# Designing a Minibinder for a MerR-Type HTH Domain

The target is a bacterial HTH merR-type domain-containing protein.

Target sequence: MRIGELARQSGCDVETVRYYEKAGLLPAPSRSESGYRQYMPPHLERLQFIRHCRSLQMSIPDIRILLEFQAQPTSGCQGVNDLLDHHIELIQVQMHKLQSLEQQLMKLRHQCEQPHLVQECGILQNLSDVASSTDSGGHTQQHTTA

Starting binder: RKFTREELREFILEAIANNGGANAEDVVLAVAIFISKNFGDDDDDDDDEWDQIIDLLAELAKEYF

Predicted starting complex, target first:
């Protein structure tokens, strides 16, 4: 199949497929007699594996390590386990950040218990005040210059 | 299409800012997709030019990681 069909079936952009080939995650395809790239079912299977790992938010370097382990199916799996444990830790950090964001939004939501007009909304005022950490206005110290 | 090193650095910095790039390879991929979508699409398989852009992106991305 051509690269366009491979990209469509795998759910990847064409440029993503080309990058994976250049980066060594996807083996180089054969060329047809007309000179175009010709991809085979194993290419699609590998792209589907890579895309699944990407949906788990795995980095390209980590996916490369997983692909290397797949190439050595008789080796021990401790390296795979360590990689996953590390990735789970990164995901846990993200969860804590999202929990903190959730708490900030909940506090913000409670600032406008009885809104009547948008111009007097405590939520919008708080967002404007925090965004406007300004250095201008009439409150600055003045330099005495010569 | 050829890009200056400064143009490519700007694309790298924007990809880091917008996508939270944690490593150079993810950033290089993000920039490659951006270039493809915004600066042209040839049906021709110009491996030499594309390879040169990717190699230069990889070199420049190391400056930020």
């Amino acid at each position: 199949m051509r690269i366009g069909e491979l990209a469509r079936q795998s759910g990847c952009d064409v440029e993503t497929v080309r990058y994976y080939e250049k980066a060594g995650l996807l083996p180089a395809p054969s060329r047809s007699e007309s000179g175009y790239r010709q991809y085979m079912p194993p290419h699609l299977e590998r792209l589907q594996f890579i895309r699944h790992c990407r949906s788990l938010q795995m980095s390209i370097p980590d996916i490369r390590i997983l692909l290397e382990f797949q190439a050595q199916p008789t080796s021990g799996c401790q390296g795979v386990n360590d990689l996953l444990d590390h990735h789970i830790e990164l995901i846990q950090v993200q969860m804590h950040k999202l929990q903190s964001l959730e708490q900030q939004l909940m506090k913000l939501r409670h600032q406008c218990e009885q809104p009547h007009l948008v111009q007097e909304c405590g939520i919008l005022q708080n967002l404007s005040d925090v965004a406007s950490s300004t250095d201008s206005g009439g409150h600055t110290q003045q330099h005495t210059t010569a | 299409r050829k890009f200056t090193r400064e143009e490519l650095r700007e694309f790298i910095l924007e990809a880091i800012a917008n996508n939270g790039g944690a490593n150079a390879e993810d950033v290089v991929l993000a920039v490659a997709i951006f270039i493809s979508k915004n600066f042209g699409d040839d049906d021709d398989d110009d491996d030499d030019e594309w390879d040169q852009i990717i190699d230069l992106l990889a070199e420049l991305a190391k400056e930020y990681f």

Every structure and every binding outcome here is computed from models, and none has been tested at the bench.

## Step 1: The loop, helix 2 and helix 3

Q: What is the predicted binding outcome of Asn23Asp + Leu29His + Asp45Glu?

A: A large reduction, so the starting design remains the best design so far. In the binder's helix 2, Leu29 lies against the target's Thr16, Tyr19, Tyr20 and Ile60; His29 keeps only Tyr19 and Ile60. Asp45 has salt bridges to the target's Arg31 and Arg37, and Glu45 has neither, despite its like charge. Asp23 still touches the target's Pro61. The lost contacts probably matter, but the three changes can't be separated.

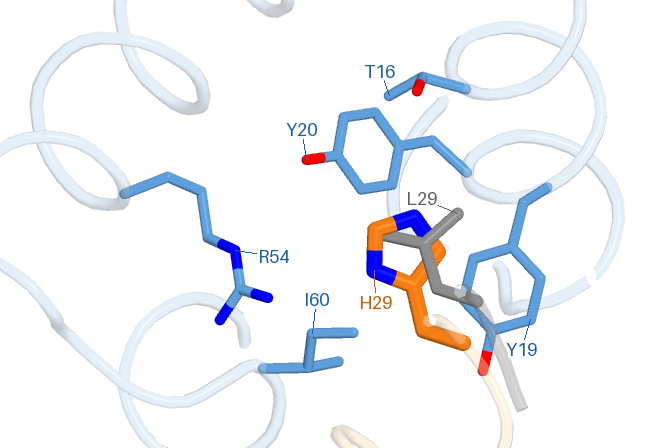
Leu29His, with the old side chain in gray, the new one in orange and the target's Thr16, Tyr19, Tyr20, Arg54 and Ile60 in blue. The close-ups each come from a single predicted structure, whose polar contacts are dashed; the discussion ignores those that don't recur across predictions.

## Step 2: Helix 2, position 36

Q: Classify the effect of Ser36Ala on predicted interface affinity: enhancing, neutral or detrimental?

A: Neutral, by the model's estimate; the change is not carried forward. Ser36 hydrogen-bonds to the target's Glu15 and rests against it. Ala36 can't make that bond, yet it keeps the contact. The hydrogen bond seems to contribute little here.

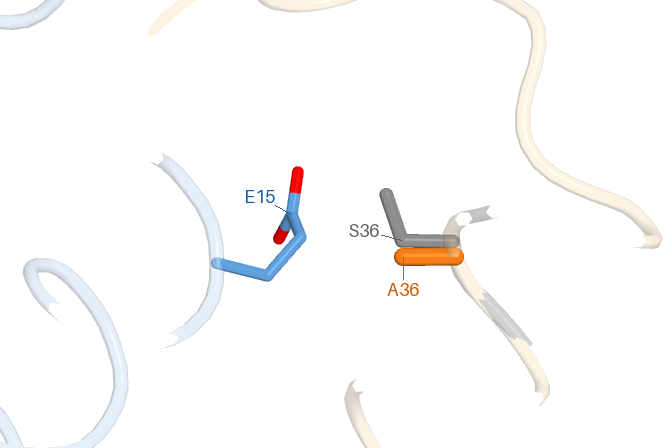
Ser36Ala beside the target's Glu15.

## Step 3: Helices 2 and 4

Q: Does Glu25Lys + Val28Ala + Asp47Asn + Asp55Asn strengthen the predicted binding?

A: No, it gets much weaker in the prediction, and the best design so far stands. Glu25 pairs with the target's Arg64, Asp47 with Arg18, Arg31 and Arg37, and Asp55 with Lys22, while Val28 leans on Tyr19. With all four changed, the model can't place the binder reliably. A likely reason is charge: three acids facing a basic surface are gone, one of them replaced by a positive lysine.

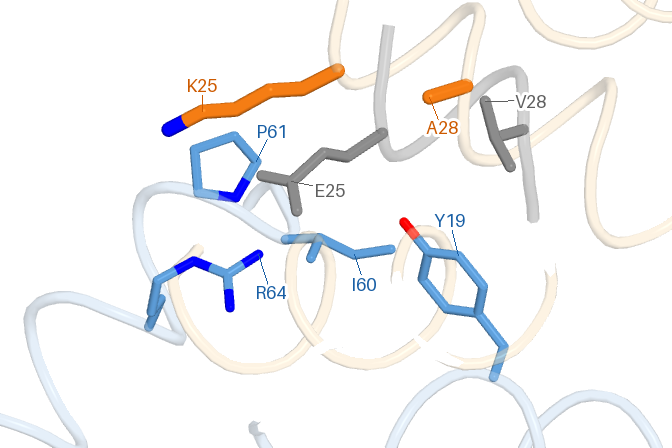
Glu25Lys and Val28Ala, laid onto the earlier design's pose, near the target's Tyr19, Ile60, Pro61 and Arg64.

## Step 4: Three positions along helix 2

Q: Does the Glu25Gln + Asp26Gly + Lys37Val variant outperform the best design so far at predicted binding?

A: No, it is expected to underperform by a wide margin, and it is set aside. Before the changes, Glu25 pairs with the target's Arg64, Asp26 with Arg54, and Lys37 with Asp13. None of the replacements carries a charge, so none can form these salt bridges, and the modelled complex loses its dependable arrangement. Which loss weighs most is unclear from this step.

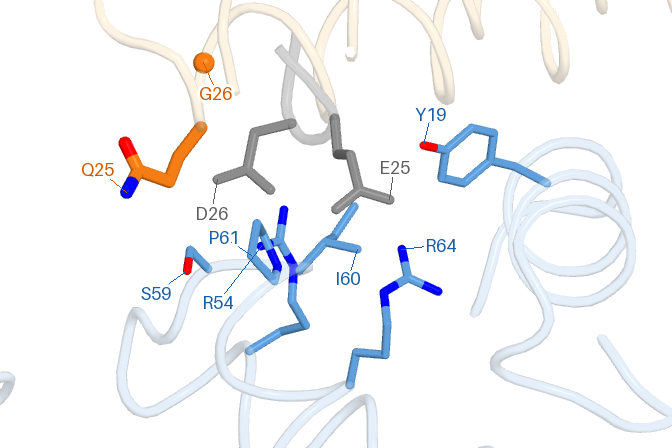
Glu25Gln and Asp26Gly, laid onto the earlier design's pose, near the target's Tyr19, Arg54, Ser59, Ile60, Pro61 and Arg64.

## Step 5: Position 25 alone

Q: Is the Glu25Met variant worth synthesizing if the goal is tighter binding?

A: No, it probably binds worse, according to the prediction, so Glu25 stays. Met25 still lies against the target's Ile60 and Pro61, touches Arg64, and gains a hydrogen bond from its own backbone to Tyr19. What it can't supply is the negative charge that paired with Arg64. That is the likely cost, although Asp47 also loses its salt bridge to Arg31.

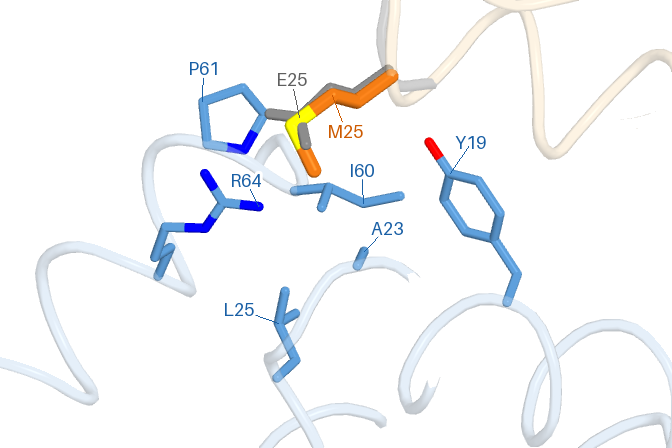
Glu25Met near the target's Tyr19, Ala23, Leu25, Ile60, Pro61 and Arg64.

## Step 6: The loop and helix 2

Q: Summarise the predicted binding consequence of the Asn23Ser + Asp26Glu + Ile33Leu + Ser36Gly variant.

A: Strongly reduced binding, so the best design so far is unchanged. Glu26 keeps Asp26's partners: the target's Arg54, Ser59 and the backbone of Ile60. Leu33 even sits more firmly against Glu15. The smaller Ser23 and Gly36, however, make only faint contact with Pro61 and Glu15, and Leu29 loses Tyr20. These thinner contacts may contribute, but they hardly account for so large a drop.

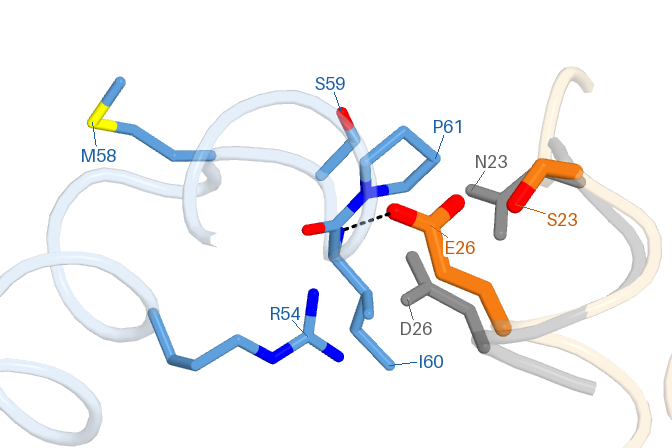
Asp26Glu and Asn23Ser near the target's Arg54, Met58, Ser59, Ile60 and Pro61.

## Step 7: Position 26 alone

Q: What is the predicted binding outcome of Asp26Gly?

A: A large reduction, and this time a single change is responsible. Asp26 makes a salt bridge to the target's Arg54, touches Ser59, and uses its side chain to hydrogen-bond to the backbone of Ile60. Glycine has no side chain to do any of this, which probably explains why the model loses a reliable placement. Asp26 is kept.

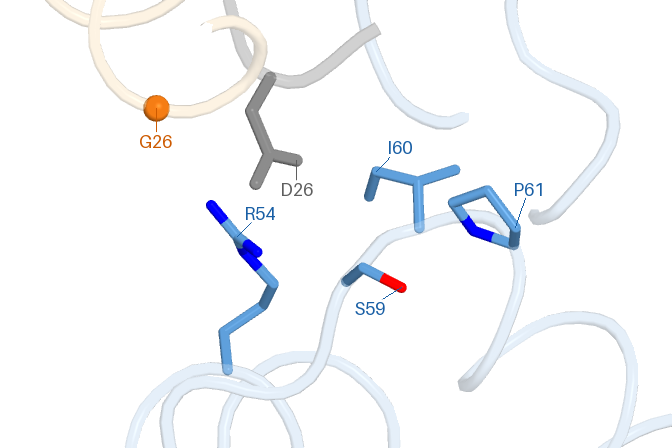
Asp26Gly near the target's Arg54, Ser59, Ile60 and Pro61.

## Step 8: Helices 2 and 4

Q: Classify the effect of Leu29Lys + Asp47Pro + Asp55Gly on predicted interface affinity: enhancing, neutral or detrimental?

A: Detrimental, and heavily so in the prediction; nothing is carried forward. Leu29 covers the target's Thr16, Tyr19, Tyr20 and Ile60, a largely nonpolar job for which charged lysine is a poor substitute. Asp47 and Asp55 supply negative charge to the target's arginines and Lys22, which proline and glycine can't do. No trustworthy complex remains in the model, and the blame can't be divided.

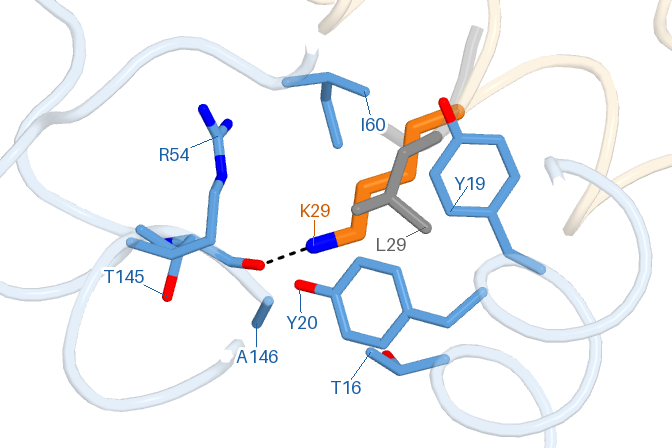
Leu29Lys near the target's Thr16, Tyr19, Tyr20, Arg54, Ile60, Thr145 and Ala146.

## Step 9: Helices 3 and 4

Q: Does Asp44Leu + Trp50Phe + Ile54Val strengthen the predicted binding?

A: Yes, the model expects stronger binding, and all three changes enter the new best design so far. Asp44 touches nothing steadily, whereas Leu44 reaches the target's Ile3 and Val14. Phe50 keeps Arg18 and Tyr19, trading Lys22 for Glu15, and Val54 holds Tyr19 and Lys22 as Ile54 did. The new nonpolar contact at 44 is a plausible source of the gain, though no variant isolates it.

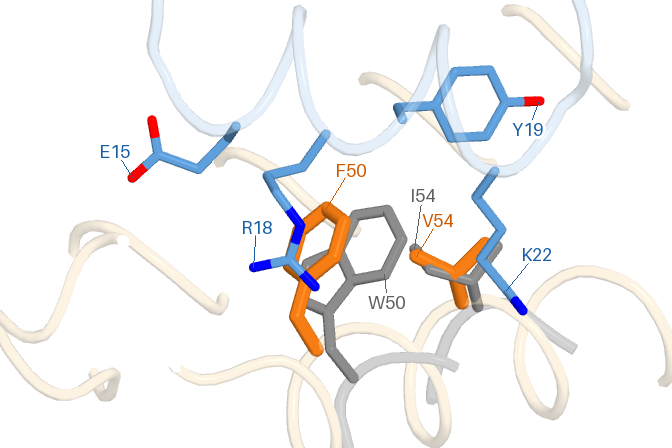
Trp50Phe and Ile54Val near the target's Glu15, Arg18, Tyr19 and Lys22.

## Step 10: Position 28 alone

Q: Does the Val28Ala variant outperform the best design so far at predicted binding?

A: No, it is predicted to underperform, so Val28 stays. The contacts don't explain this: Val28 only grazes the target's Tyr19 in the current model, while the smaller Ala28 appears to touch it more firmly.

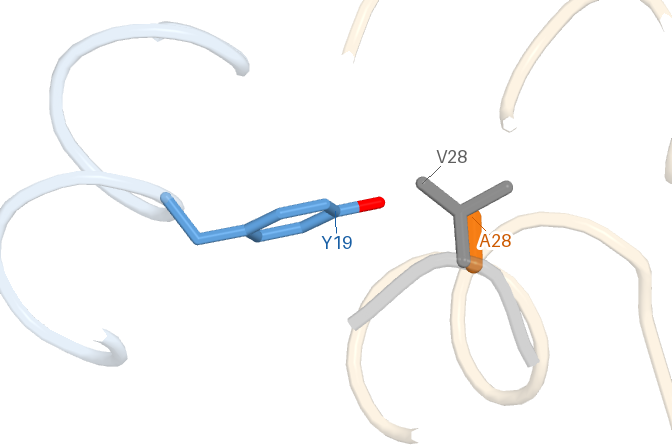
Val28Ala beside the target's Tyr19.

## Step 11: Helices 2, 3 and 4

Q: Is the Leu29Ala + Ile33Leu + Leu44Ile + Asp51Leu variant worth synthesizing for tighter binding?

A: No, it probably binds far worse, by the model's reckoning, and the best design so far holds. Leu29 touches the target's Tyr19 and Ile60, and Asp51 pairs with Arg18. Alanine offers less surface and leucine no charge, which may be why the modelled complex becomes unreliable. The milder swaps at 33 and 44 can't be judged in this company.

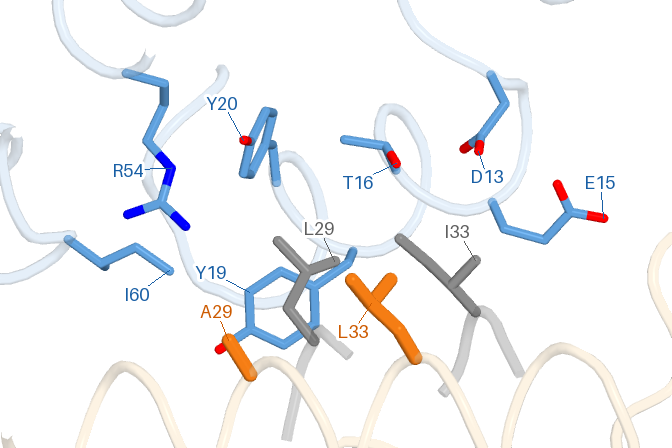
Leu29Ala and Ile33Leu near the target's Asp13, Glu15, Thr16, Tyr19, Tyr20, Arg54 and Ile60.

## Step 12: Helices 2, 3 and 4

Q: Summarise the predicted binding consequence of the Ile33Asn + Lys37Arg + Leu44Val + Leu56Asp variant.

A: Reduced binding, so none of the four is kept. Asn33 gains a hydrogen bond to the target's Thr16, and Arg37 preserves the salt bridge to Asp13. Val44, smaller than leucine, still meets Val14 but loses Ile3. Position 56 has no steady target contact before or after. With gains and losses side by side, the contacts don't single out a cause.

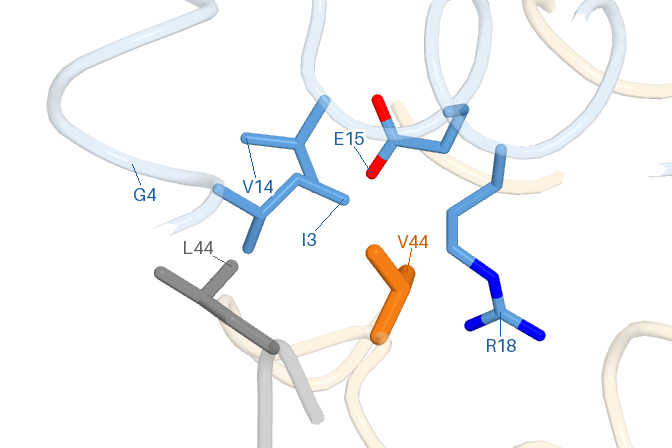
Leu44Val near the target's Ile3, Gly4, Val14, Glu15 and Arg18.

## Step 13: Position 32 alone

Q: What is the predicted binding outcome of Ala32Leu?

A: An improvement, and Leu32 joins the best design so far. Ala32 has no steady contact, while the larger leucine reaches the target's Tyr19, a nonpolar touch that likely helps. Leu29 also regains Thr16 and Tyr20. In exchange, Lys37 lets go of Asp13, and the binder's Asp41 now sits near the target's Glu15, where like charges should repel.

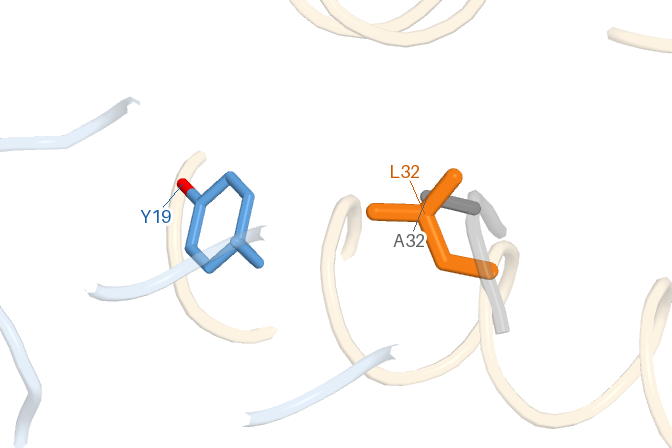
Ala32Leu beside the target's Tyr19.

## Step 14: Helices 2 and 4

Q: Classify the effect of Leu29Gln + Asp47Glu + Asp55Tyr on predicted interface affinity: enhancing, neutral or detrimental?

A: Detrimental, by a large predicted margin, and all three are dropped. Gln29 retains the target's Tyr19, Tyr20 and Ile60 and adds hydrogen bonds to Tyr20 and Arg54, but loses Thr16. Glu47 keeps Arg31 and Arg37 without Arg18. Tyr55, lacking a negative charge, no longer pairs with Lys22. Weaker charge pairing is a reasonable suspect, shared among the changes.

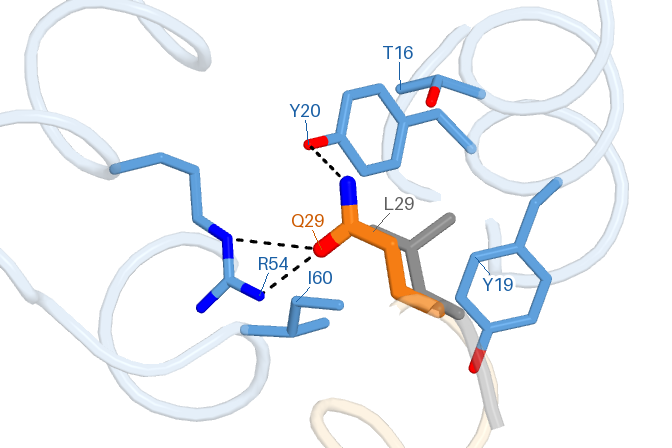
Leu29Gln near the target's Thr16, Tyr19, Tyr20, Arg54 and Ile60.

## Step 15: Three positions in helix 4

Q: Does Asp47Pro + Phe50Tyr + Val54Glu strengthen the predicted binding?

A: No, predicted binding gets much weaker, and the best design so far stays put. Tyr50 hydrogen-bonds to the backbone of the target's Glu15 and Tyr19, and Glu54 adds a salt bridge to Lys22. Pro47, meanwhile, loses every salt bridge Asp47 made with Arg18, Arg31 and Arg37. Those new polar contacts evidently don't compensate in the model, and the missing charge at 47 is a likely factor.

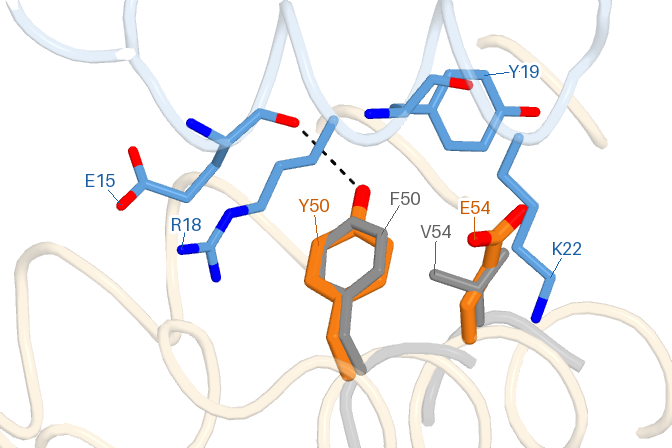
Phe50Tyr and Val54Glu near the target's Glu15, Arg18, Tyr19 and Lys22.

## Step 16: Helices 2 and 3

Q: Does the Ile33Leu + Ser36Ala + Lys37Arg + Asp41Arg variant outperform the best design so far at predicted binding?

A: Yes, it is predicted to outperform, and all four changes are carried forward. Asp41 sits near the target's Glu15, like charge against like; Arg41 forms a salt bridge there instead. Leu33 settles against Asp13, Ala36 keeps its contact with Glu15, and position 37 touches nothing steadily either way. The charge reversal at 41 is an appealing explanation, but it was never tried alone.

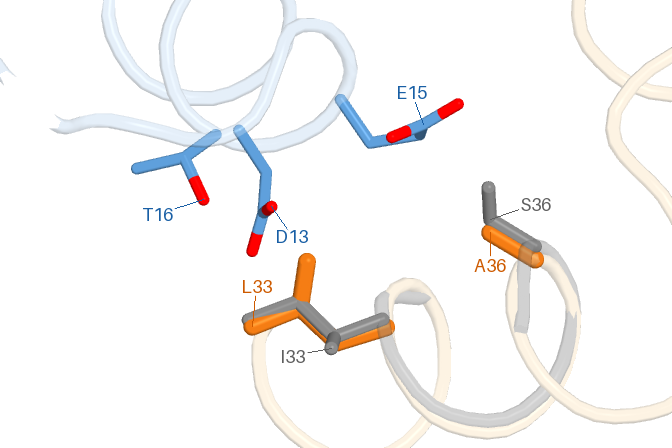
Ile33Leu and Ser36Ala near the target's Asp13, Glu15 and Thr16.

## Step 17: The loop, helix 2 and helix 4

Q: Is the Asn23Gln + Glu25Phe + Val28Trp + Asp47Glu variant worth synthesizing for tighter binding?

A: No, it probably binds far worse, the prediction says, and it is left behind. Phe25 can't replace Glu25's charge opposite the target's Arg64, and Trp28 is much bulkier than the valine beside Tyr19. Either could help explain why the model finds no dependable placement, but the four changes remain entangled.

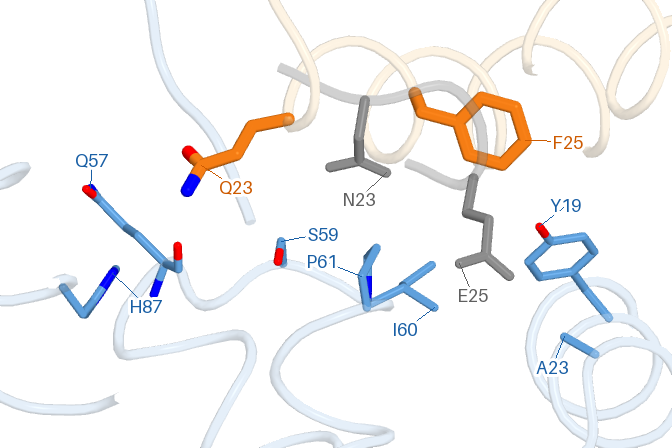
Glu25Phe and Asn23Gln, laid onto the earlier design's pose, near the target's Tyr19, Ala23, Gln57, Ser59, Ile60, Pro61 and His87.

## Step 18: Position 19 in helix 1

Q: Summarise the predicted binding consequence of the Asn19His variant.

A: Essentially unaltered binding, so Asn19 stays. Neither residue has a steady contact with the target, which fits the flat result.

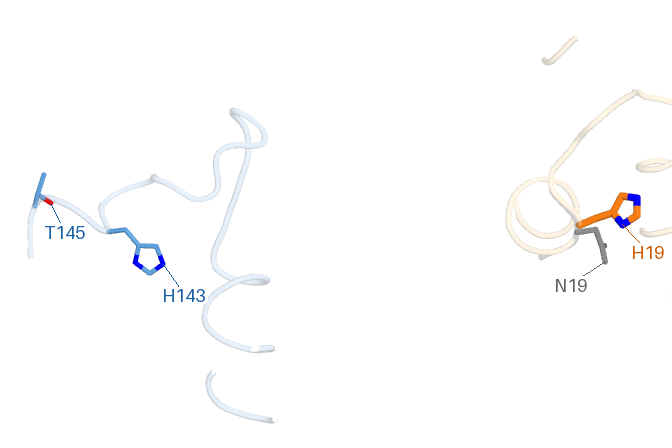
Asn19His near the target's His143 and Thr145.

## The best design overall

The best design is the one from step 16, predicted to bind far better than the start. It carries Ala32Leu + Ile33Leu + Ser36Ala + Lys37Arg + Asp41Arg + Asp44Leu + Trp50Phe + Ile54Val.

Final binder: RKFTREELREFILEAIANNGGANAEDVVLAVLLFIARNFGRDDLDDDDEFDQIVDLLAELAKEYF

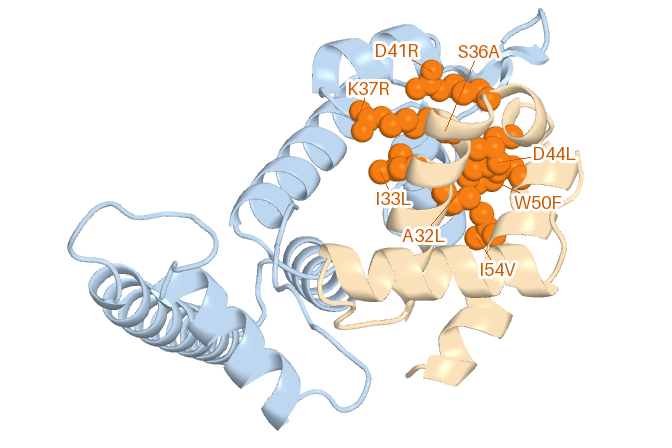
The whole final complex, target in pale blue and binder in pale orange, with the side chains that differ from the start as orange spheres.

## What this target wants from a binder

The predictions favor acids opposite the target's basic residues. Asp26, facing Arg54, has the clearest case, since glycine alone is ruinous there. Glu25, facing Arg64, loses ground even to methionine. Asp47, facing Arg18, Arg31 and Arg37, and Asp55, facing Lys22, look just as useful, but they were only changed in company.

Around the target's Tyr19, the predictions favor nonpolar side chains. Leu32 helps by itself, and Val28 beats alanine by itself. Leu29 was replaced by histidine, lysine, alanine and glutamine, always within groups that fared far worse. Phe50 and Leu44 arrived together in a group that improved.

Near the target's acidic Glu15, a positive residue such as Arg41 seems better than an acid, though its share of the gain is unproven. Position 36 accepts serine or alanine equally, and position 19 accepts asparagine or histidine. What to avoid, then, is removing the acids that face the target's arginines and lysine, or placing an acid beside Glu15.